# Substitutions in an antibody Fv against a phage tail fibre protein

The target is a phage tail fibre protein N-terminal domain-containing protein.

Target sequence: MANAVTTDIARQKMCKARAGDITLPTIVGMVFGDGGVGNDGTIIAPLSSDTALKNEVFRKDIENYVYPIPTTCRYSTTLLKNEAEGKNINEIGLIDSDGDLIAIKTFGNKYKDSDMEMVFQIDDEF

Starting Fv, with heavy (HC) and light (LC) chains each numbered sequentially: VH: EVQLVESGGGLVKPGGSLRLSCAASGFAISSRATHWVRQTPEKRLEWVATIFRPEHVKYFPDSVKGRFTISRDNAKNSLYLQMNSLRAEDTAVYYCARVHDKIPGGPWSLMSVWGQGTTVTVSS VL: DIVMTQTPLSLSVTPGQPASISCKSSQRLQGIRGRNSLNWYLQKPGQSPQLLIYYASNRFSGVPDRFSGSGSGTDFTLKISRVEAEDVGVYYCMQGYTAPSTFGGGTKVEIK

In silico complex, binder last:
Amino acid sequence: MANAVTTDIARQKMCKARAGDITLPTIVGMVFGDGGVGNDGTIIAPLSSDTALKNEVFRKDIENYVYPIPTTCRYSTTLLKNEAEGKNINEIGLIDSDGDLIAIKTFGNKYKDSDMEMVFQIDDEF
Amino acid sequence: EVQLVESGGGLVKPGGSLRLSCAASGFAISSRATHWVRQTPEKRLEWVATIFRPEHVKYFPDSVKGRFTISRDNAKNSLYLQMNSLRAEDTAVYYCARVHDKIPGGPWSLMSVWGQGTTVTVSS
Amino acid sequence: DIVMTQTPLSLSVTPGQPASISCKSSQRLQGIRGRNSLNWYLQKPGQSPQLLIYYASNRFSGVPDRFSGSGSGTDFTLKISRVEAEDVGVYYCMQGYTAPSTFGGGTKVEIK
């Protein structure tokens, strides 16, 4: 099951930027949510038409990025011990400098305990 | 010329309700994240609500969660703060503010446009 | 939540002299490309807050060059090289690194 998507707005921006009509906005933040799993426990595939997570509960700046291959940028940030405490994180997304949702990933519940830090990663693929 | 103008402040008893309005001009209220920030009598600034471009994405601090709601009316180009179960500690000047739209890296928090404020006093 | 601690609580400054305001955060505010999500606001008497410095060191449009910001990680400083009468008011730092955004307690600057 594909549980990640590049959004329609992200693709539209890349199209316009290649044409020279805009400068492509940079990725600046990660959003975290608990709406990526249904009541029956199934992981909900994100839609390219989505403009937001199903239920955003936390957001923060991106800490780091790397290129695992030349056409993929992998963005990372860490939820510290006191961040998103008590939440089941099951969806994350990338936010650009315009505030638009660029990529979404859903996965099984990851309970955020107050005694742990959790590193989250999501790829922007081209 | 981007402007925000708050209204609806006043004197209200503890436990009461009040609805603040913020009229936007020079931009569409739906095009940017917008916030309510209050300033207490001690001059502390406290963020109290955010609504993002996707209208269902709303944030509140624990101090007002469940008591305050935020909304906008795109046809009237206005932002609203509904305040219920008001307490003395909610006494403040309430500002609406908009996220700046041209600076890389700050789409949800960097507030460059502020209204003049409206005063809410919660007192017996 | 990220706690922002400002010092001093107030400054009394002779006109033309420098002023320095410190802001410390309870966690690092530095993200990618060395960007620090720490901003400075000024509230002049009778006015709403206005943005002075964004991302620790960048002056907002129209802000005089006597204002400068510096610092990284958890320690940040706002400097006014020569304080003028129009600079009086309360200065606030604000972090935009995590939700919710939080403000420092403020530093009142006065002319003596």
């Amino acid at each position: 099951m594909a549980n990640a998507v590049t959004t329609d707005i992200a693709r539209q921006k890349m199209c316009k930027a290649r044409a020279g009509d805009i400068t492509l906005p940079t990725i600046v933040g990660m959003v975290f949510g608990d709406g990526g799993v249904g009541n029956d426990g199934t992981i909900i595939a994100p839609l390219s038409s989505d403009t937001a997570l199903k239920n955003e509960v936390f957001r923060k700046d991106i800490e780091n990025y790397v290129y695992p291959i030349p056409t993929t940028c992998r963005y990372s940030t860490t939820l510290l011990k006191n961040e998103a405490e008590g939440k089941n994180i099951n969806e994350i997304g990338l936010i650009d400098s315009d505030g638009d949702l660029i990529a979404i990933k859903t996965f099984g519940n990851k309970y955020k305990d107050s005694d742990m830090e959790m590193v989250f990663q999501i790829d922007d693929e081209f | 010329e981007v402007q925000l103008v708050e209204s609806g402040g006043g004197l209200v008893k503890p436990g009461g309700s009040l609805r603040l309005s913020c009229a936007a001009s020079g931009f569409a209220i739906s095009s940017r994240a917008t916030h309510w920030v209050r300033q207490t009598p001690e001059k502390r600034l406290e963020w109290v609500a955010t609504i993002f471009r996707p209208e269902h994405v709303k944030y509140f601090p624990d101090s007002v969660k469940g008591r305050f709601t935020i909304s906008r009316d795109n046809a009237k180009n206005s932002l609203y703060l509904q305040m219920n179960s008001l307490r003395a500690e909610d006494t403040a000047v309430y500002y609406c503010a908009r996220v700046h739209d041209k600076i890389p890296g700050g789409p949800w928090s960097l507030m460059s446009v502020w209204g003049q404020g409206t005063t809410v006093t919660v007192s017996s | 939540d990220i706690v922002m601690t400002q010092t001093p609580l107030s400054l009394s400054v002779t006109p033309g002299q420098p002023a320095s305001i410190s802001c410390k955060s309870s966690q690092r505010l530095q993200g990618i490309r060395g960007r620090n999500s720490l901003n400075w606001y000024l509230q002049k008497p009778g006015q709403s807050p206005q943005l002075l410095i964004y991302y620790a060191s960048n002056r907002f449009s129209g802000v005089p060059d006597r204002f400068s910001g510096s610092g990284s990680g958890t320690d940040f400083t706002l400097k006014i090289s020569r304080v003028e009468a129009e600079d009086v008011g309360v200065y606030y730092c604000m972090q935009g690194y995590t939700a919710p955004s939080t403000f420092g307690g403020g530093t009142k600057v006065e002319i003596k």

All structures here are computed models, and the changes in binding are predictions that no experiment has checked.

## Round 1: HC Val57Met

HC Val57Met sharply decreases predicted affinity relative to the starting design, which serves as the reference. In CDR-H2, the valine rests against target Glu56. With methionine, the Fv cannot be placed reliably on the target, so there are no new contacts to examine. A long, flexible side chain may fit poorly where a compact, branched one sat. Valine stays.

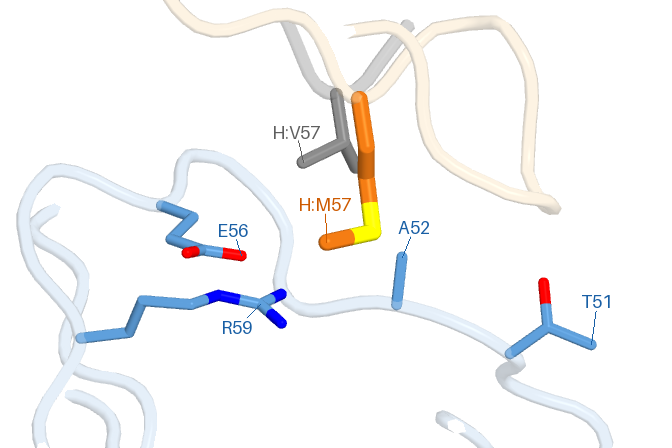
HC Val57Met, with the old side chain in gray, the new one in orange, and target Thr51, Ala52, Glu56 and Arg59 in blue. The close-ups each come from a single predicted structure, whose polar contacts are dashed; some don't hold up in repeat predictions, and the text doesn't count them.

## Round 2: HC Pro54Trp

With HC Pro54Trp, predicted affinity decreases steeply. This CDR-H2 proline lies against target Thr51 and Ala52, whereas the variant has no dependable binding orientation. The bulky indole may crowd the target loop, or CDR-H2 may need proline's rigidity. The reference is unchanged.

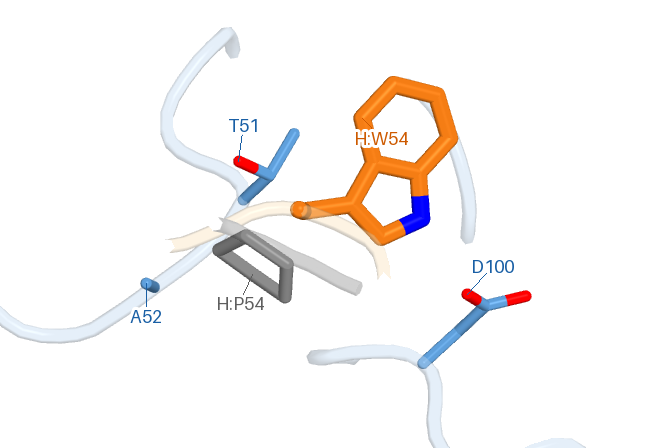
HC Pro54Trp overlaid on the reference pose, with target Thr51, Ala52 and Asp100.

## Round 3: HC His56Tyr, HC Tyr59Arg and LC Gly31Leu

Combining HC His56Tyr, HC Tyr59Arg and LC Gly31Leu greatly decreases predicted affinity. In the reference, HC His56 and LC Gly31 only graze the target. HC Tyr59, in CDR-H2, lies along target Glu56, Val57 and Phe58, hydrogen bonding to Glu56 and the Phe58 backbone.

Losing that tyrosine is a plausible cause, but the variant yields no trustworthy complex and the three effects cannot be separated. None of the substitutions is kept.

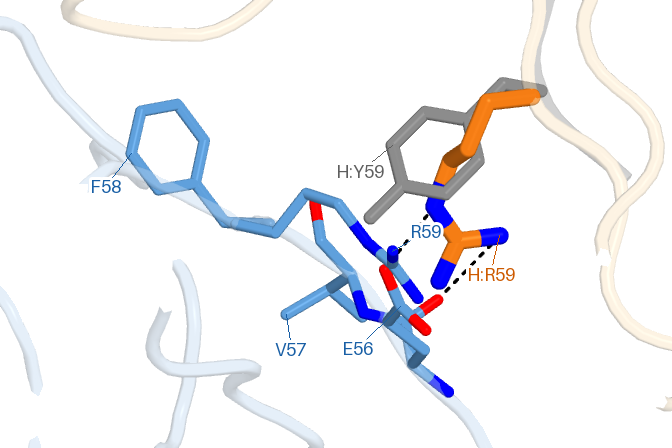
HC Tyr59Arg beside target Glu56, Val57, Phe58 and Arg59.

## Round 4: LC Tyr97Phe

LC Tyr97Phe increases predicted affinity. The CDR-L3 tyrosine packs against target Lys60 and Asp61, and its backbone hydrogen bonds to that of Asp61. Phenylalanine preserves these interactions and also contacts target Glu63. Removing the hydroxyl, which had no evident bonding partner on the target, may let the ring settle more closely against the strand. This variant becomes the reference.

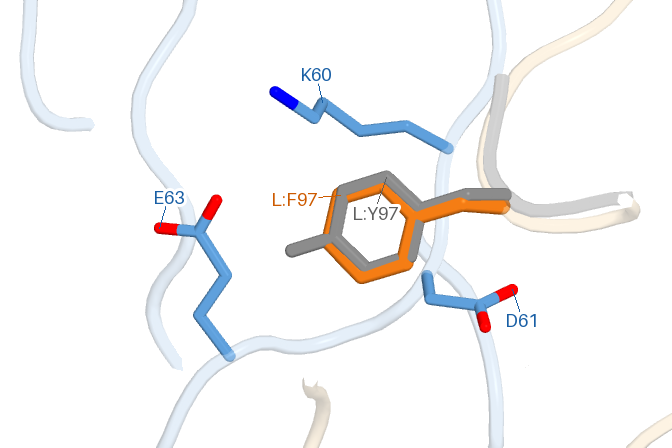
LC Tyr97Phe with target Lys60, Asp61 and Glu63.

## Round 5: HC Arg53Lys

Predicted affinity increases with HC Arg53Lys. In CDR-H2, arginine forms a salt bridge with target Asp100 and a hydrogen bond to the target Asp98 backbone. Lysine keeps both and adds packing against target Gly99. Elsewhere, HC Pro107 gains contact with target Ile95, and HC Trp108 with target Lys60.

The smaller charged group may fit this acidic loop better while still complementing its charge. Lysine is carried forward.

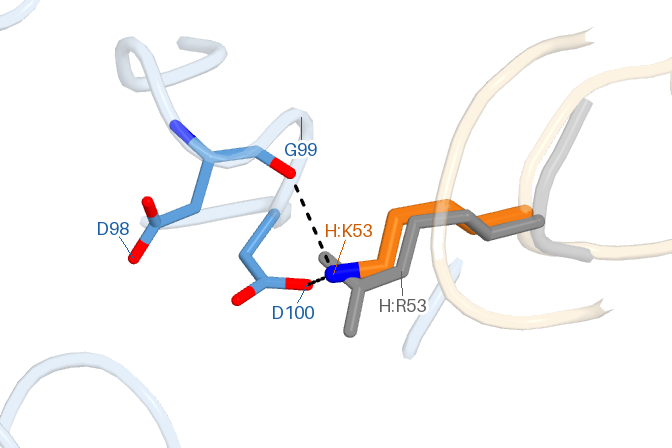
HC Arg53Lys with target Asp98, Gly99 and Asp100.

## Round 6: HC His56Asn

HC His56Asn leaves predicted affinity essentially unchanged. The CDR-H2 histidine merely brushes target Ala52 and Leu53, and asparagine makes no persistent contact. Histidine therefore seems to contribute little, although it remains in the reference.

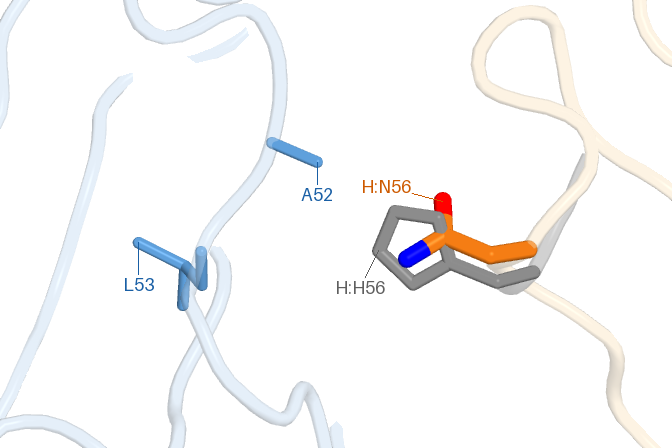
HC His56Asn near target Ala52 and Leu53.

## Round 7: HC Tyr59Ala, HC Gly106Ala and LC Gly96Val

A large decrease in predicted affinity follows HC Tyr59Ala, HC Gly106Ala and LC Gly96Val. HC Ala59 loses the tyrosine's packing and its hydrogen bonds, which in this reference reach target Glu56 and the backbone of Phe58 and Arg59. The other two sites make only glancing contact before and after, HC 106 with target Val28 and LC 96 with target Asp61.

Removing the tyrosine is the likeliest explanation, though packing also shifts elsewhere and no substitution is isolated. The set is discarded.

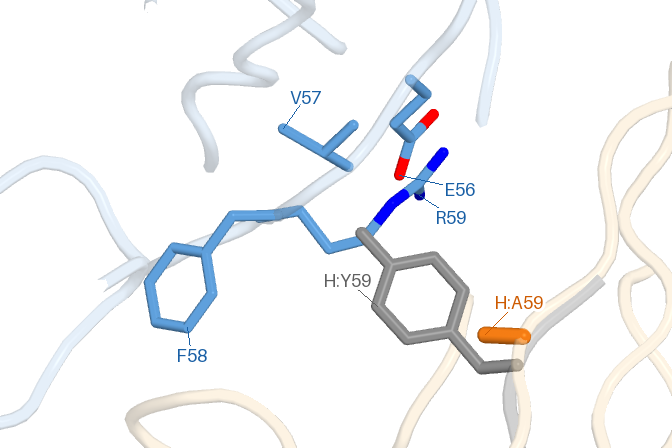
HC Tyr59Ala alongside target Glu56 through Arg59.

## Round 8: LC Ile32Arg

Predicted affinity holds about level with LC Ile32Arg. The CDR-L1 isoleucine packs along target Ile62 through Tyr65 and pairs with Ile62 through a backbone hydrogen bond. Arginine keeps that bond and adds others to the backbone of target Ile27 and Glu63, but gives up packing on Glu63 and Asn64.

CDR-H3 also trades some packing for a hydrogen bond. The gains and losses may cancel, and isoleucine is retained.

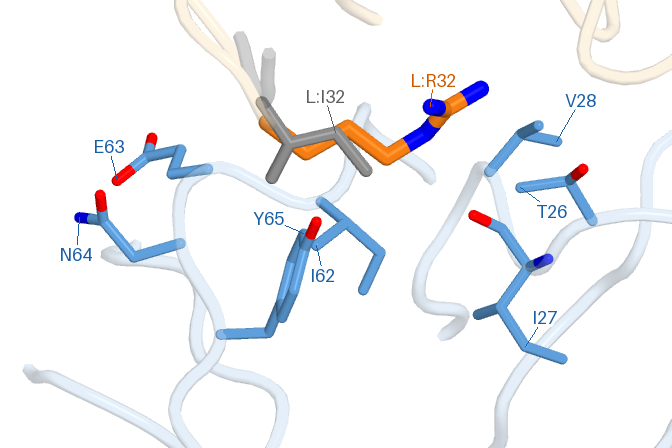
LC Ile32Arg with target Thr26 through Val28 and Ile62 through Tyr65.

## Round 9: HC Gly106Tyr

HC Gly106Tyr makes no appreciable difference to predicted affinity. The CDR-H3 glycine skims target Val28, and tyrosine finds no lasting partner. The ring is apparently accommodated without adding to the interface, and it is not adopted.

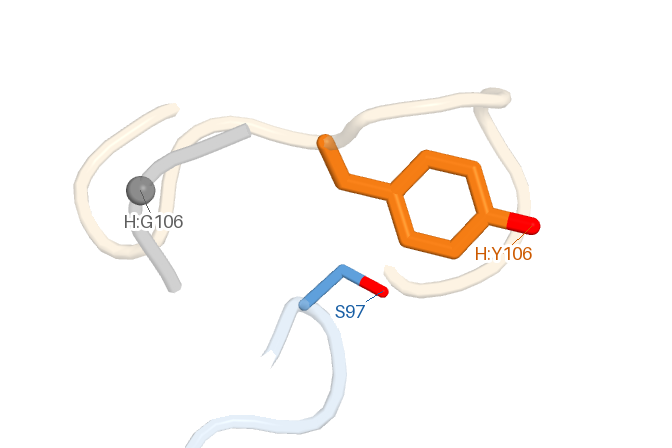
HC Gly106Tyr near target Ser97, with the reference binder overlaid on the new pose.

## Round 10: HC Tyr59Trp

HC Tyr59Trp decreases predicted affinity. Tryptophan still hydrogen bonds to target Glu56 and packs along Glu56 through Phe58, but it lacks tyrosine's bonds to the backbone of target Phe58 and Arg59.

This single substitution suggests that an aromatic surface is not enough, and that the placement of tyrosine's hydroxyl matters too. That reading agrees with rounds 3 and 7. Tyrosine stays.

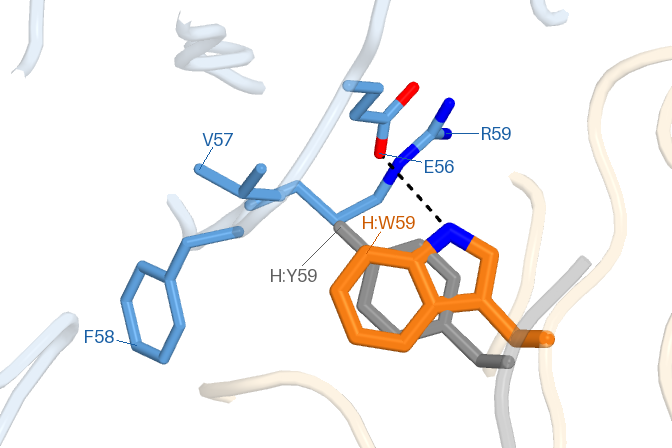
HC Tyr59Trp with target Glu56, Val57, Phe58 and Arg59.

## Round 11: HC Pro107Ser

After HC Pro107Ser, predicted affinity is much the same. The CDR-H3 proline sits against target Ile95 and Gly99, while serine only grazes target Ser97. Its neighbor HC Trp108 exchanges packing on target Lys60 for a hydrogen bond to target Asp61. Either the proline contacts matter little or this rearrangement compensates. The reference stands.

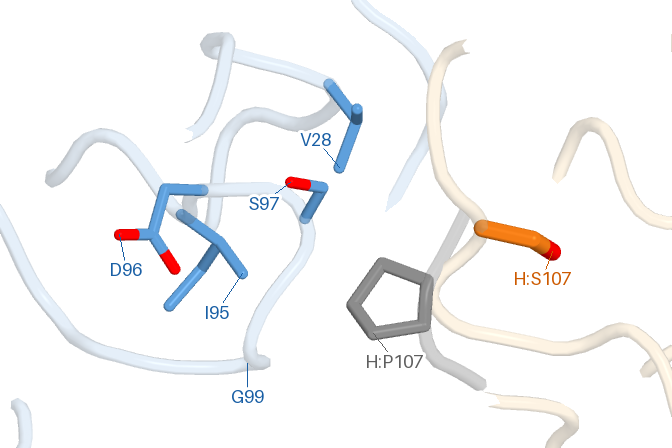
HC Pro107Ser with target Val28, Ile95, Asp96, Ser97 and Gly99.

## Round 12: HC Gly105Asn, HC Pro107Ser and LC Phe60Ala

Together, HC Gly105Asn, HC Pro107Ser and LC Phe60Ala leave predicted affinity about where it was. In CDR-H3, Asn105 hydrogen bonds to target Thr26, where glycine only brushed target Val28 and Ser97. HC Ser107 loses the proline's packing, and LC 60, in CDR-L2, has no stable target contact with either side chain. The new bond brings no net benefit in this combination, and none of the three is kept.

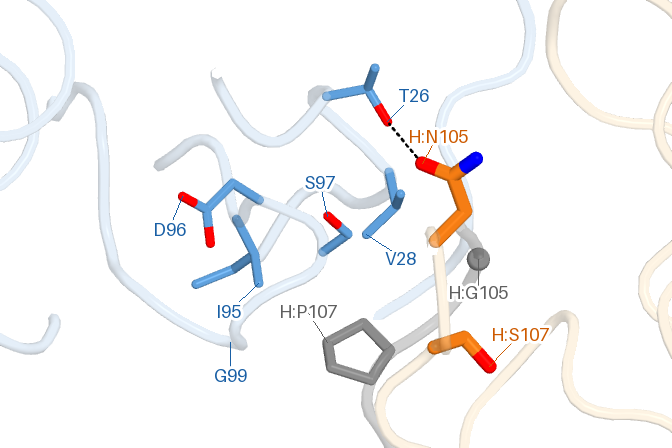
HC Pro107Ser and HC Gly105Asn with target residues including Thr26, Ile95, Ser97 and Gly99.

## Round 13: HC His56Arg, HC Gly105Asn and HC Gly106Ala

The combination of HC His56Arg, HC Gly105Asn and HC Gly106Ala increases predicted affinity. HC Arg56 hydrogen bonds to the backbone of target Ala52 and Leu53, which histidine scarcely reached. HC Asn105 replaces glycine's marginal contacts with hydrogen bonds to target Thr26 and Ser97, and also packs against Ser97. The light contact at HC 106 moves from target Val28 to Ser97.

Elsewhere, HC Arg32 gains packing against target Asp98, while HC Pro107 and Trp108 lose some packing. The new hydrogen bonds plausibly outweigh these losses, but no single substitution can take the credit. All three enter the reference.

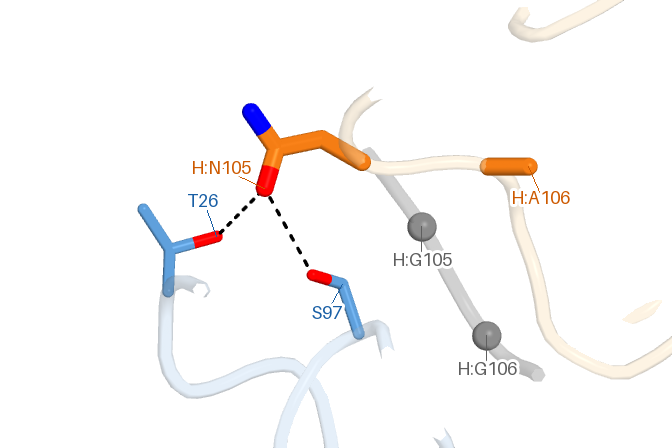
HC Gly105Asn and HC Gly106Ala with target Thr26 and Ser97, the earlier binder overlaid on the new pose.

## Round 14: HC Val57Tyr, LC Ile32Asn and LC Arg35Ser

With HC Val57Tyr, LC Ile32Asn and LC Arg35Ser, predicted affinity decreases sharply. In the reference, HC Val57 contacts target Glu56, LC Ile32 lies along target Ile62 through Tyr65, and LC Arg35 lightly touches target Thr26 and Val28.

The variant's placement is too uncertain to reveal a cause. Enlarging HC 57 may be harmful, as in round 1, and the short asparagine may lack the packing that isoleucine and arginine both supply at LC 32. The set is dropped.

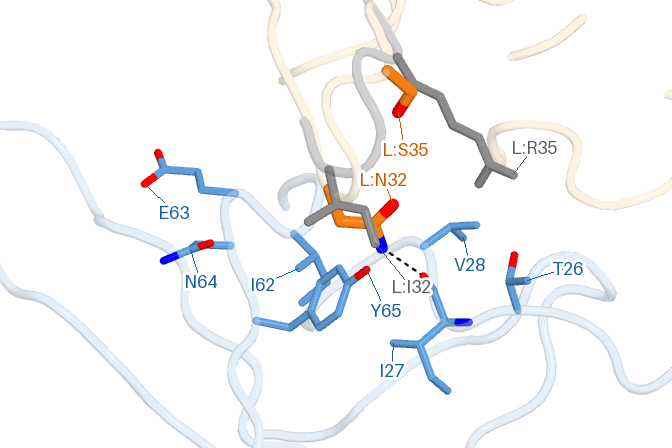
LC Ile32Asn and LC Arg35Ser with target Thr26 through Val28 and Ile62 through Tyr65.

## Round 15: LC Ala99Ser

LC Ala99Ser has little effect on predicted affinity. The CDR-L3 alanine pairs with target Arg59 through a backbone hydrogen bond. Serine preserves it and adds a side-chain bond to the same backbone, while a few HC contacts shift. The added bond may only repay the cost of removing water from the hydroxyl. Alanine is retained.

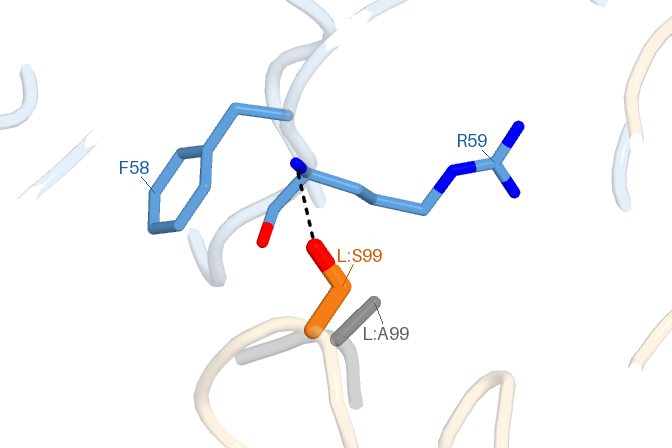
LC Ala99Ser with target Phe58 and Arg59.

## The resulting design

The best design is the reference from round 13. It carries LC Tyr97Phe with HC Arg53Lys, His56Arg, Gly105Asn and Gly106Ala. Its predicted affinity is far higher than that of the starting Fv, and its interface is modeled with confidence.

Final sequence: VH: EVQLVESGGGLVKPGGSLRLSCAASGFAISSRATHWVRQTPEKRLEWVATIFKPERVKYFPDSVKGRFTISRDNAKNSLYLQMNSLRAEDTAVYYCARVHDKIPNAPWSLMSVWGQGTTVTVSS VL: DIVMTQTPLSLSVTPGQPASISCKSSQRLQGIRGRNSLNWYLQKPGQSPQLLIYYASNRFSGVPDRFSGSGSGTDFTLKISRVEAEDVGVYYCMQGFTAPSTFGGGTKVEIK

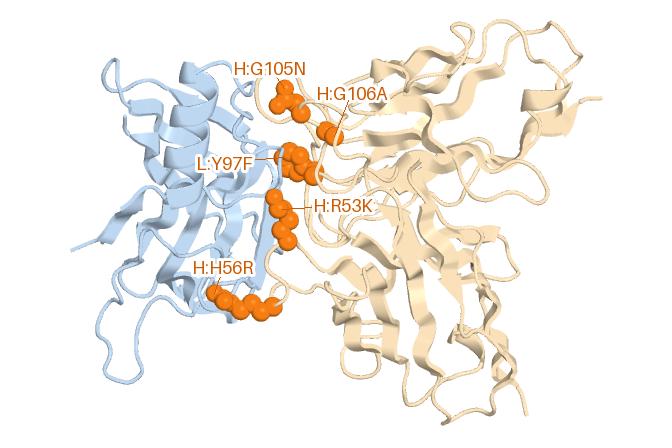
The final complex, with the target in pale blue, the Fv in pale orange and the substituted side chains as orange spheres.

## What the predictions favor for this target

The modeled interface centers on target Glu56 through Tyr65. Here the predictions favor tyrosine at HC 59, which combines ring packing with hydrogen bonds, and phenylalanine over tyrosine at LC 97. LC residues 32, 97 and 99 pair with the target through their backbones. LC 32 accepts isoleucine or arginine, both of which provide packing, and LC 99 accepts a small alanine or serine.

Around this center, lysine is preferred to arginine at HC 53, opposite target Asp100. Hydrogen-bonding side chains at HC 56 (arginine) and HC 105 (asparagine) are favored as a set with HC Ala106. The single substitutions tried at HC 106 and 107 are tolerated without benefit.

The predictions argue against replacing HC Tyr59 or putting larger side chains in place of HC Pro54 and Val57. They also caution against relying on an extra hydrogen bond alone, especially when it comes at the expense of packing.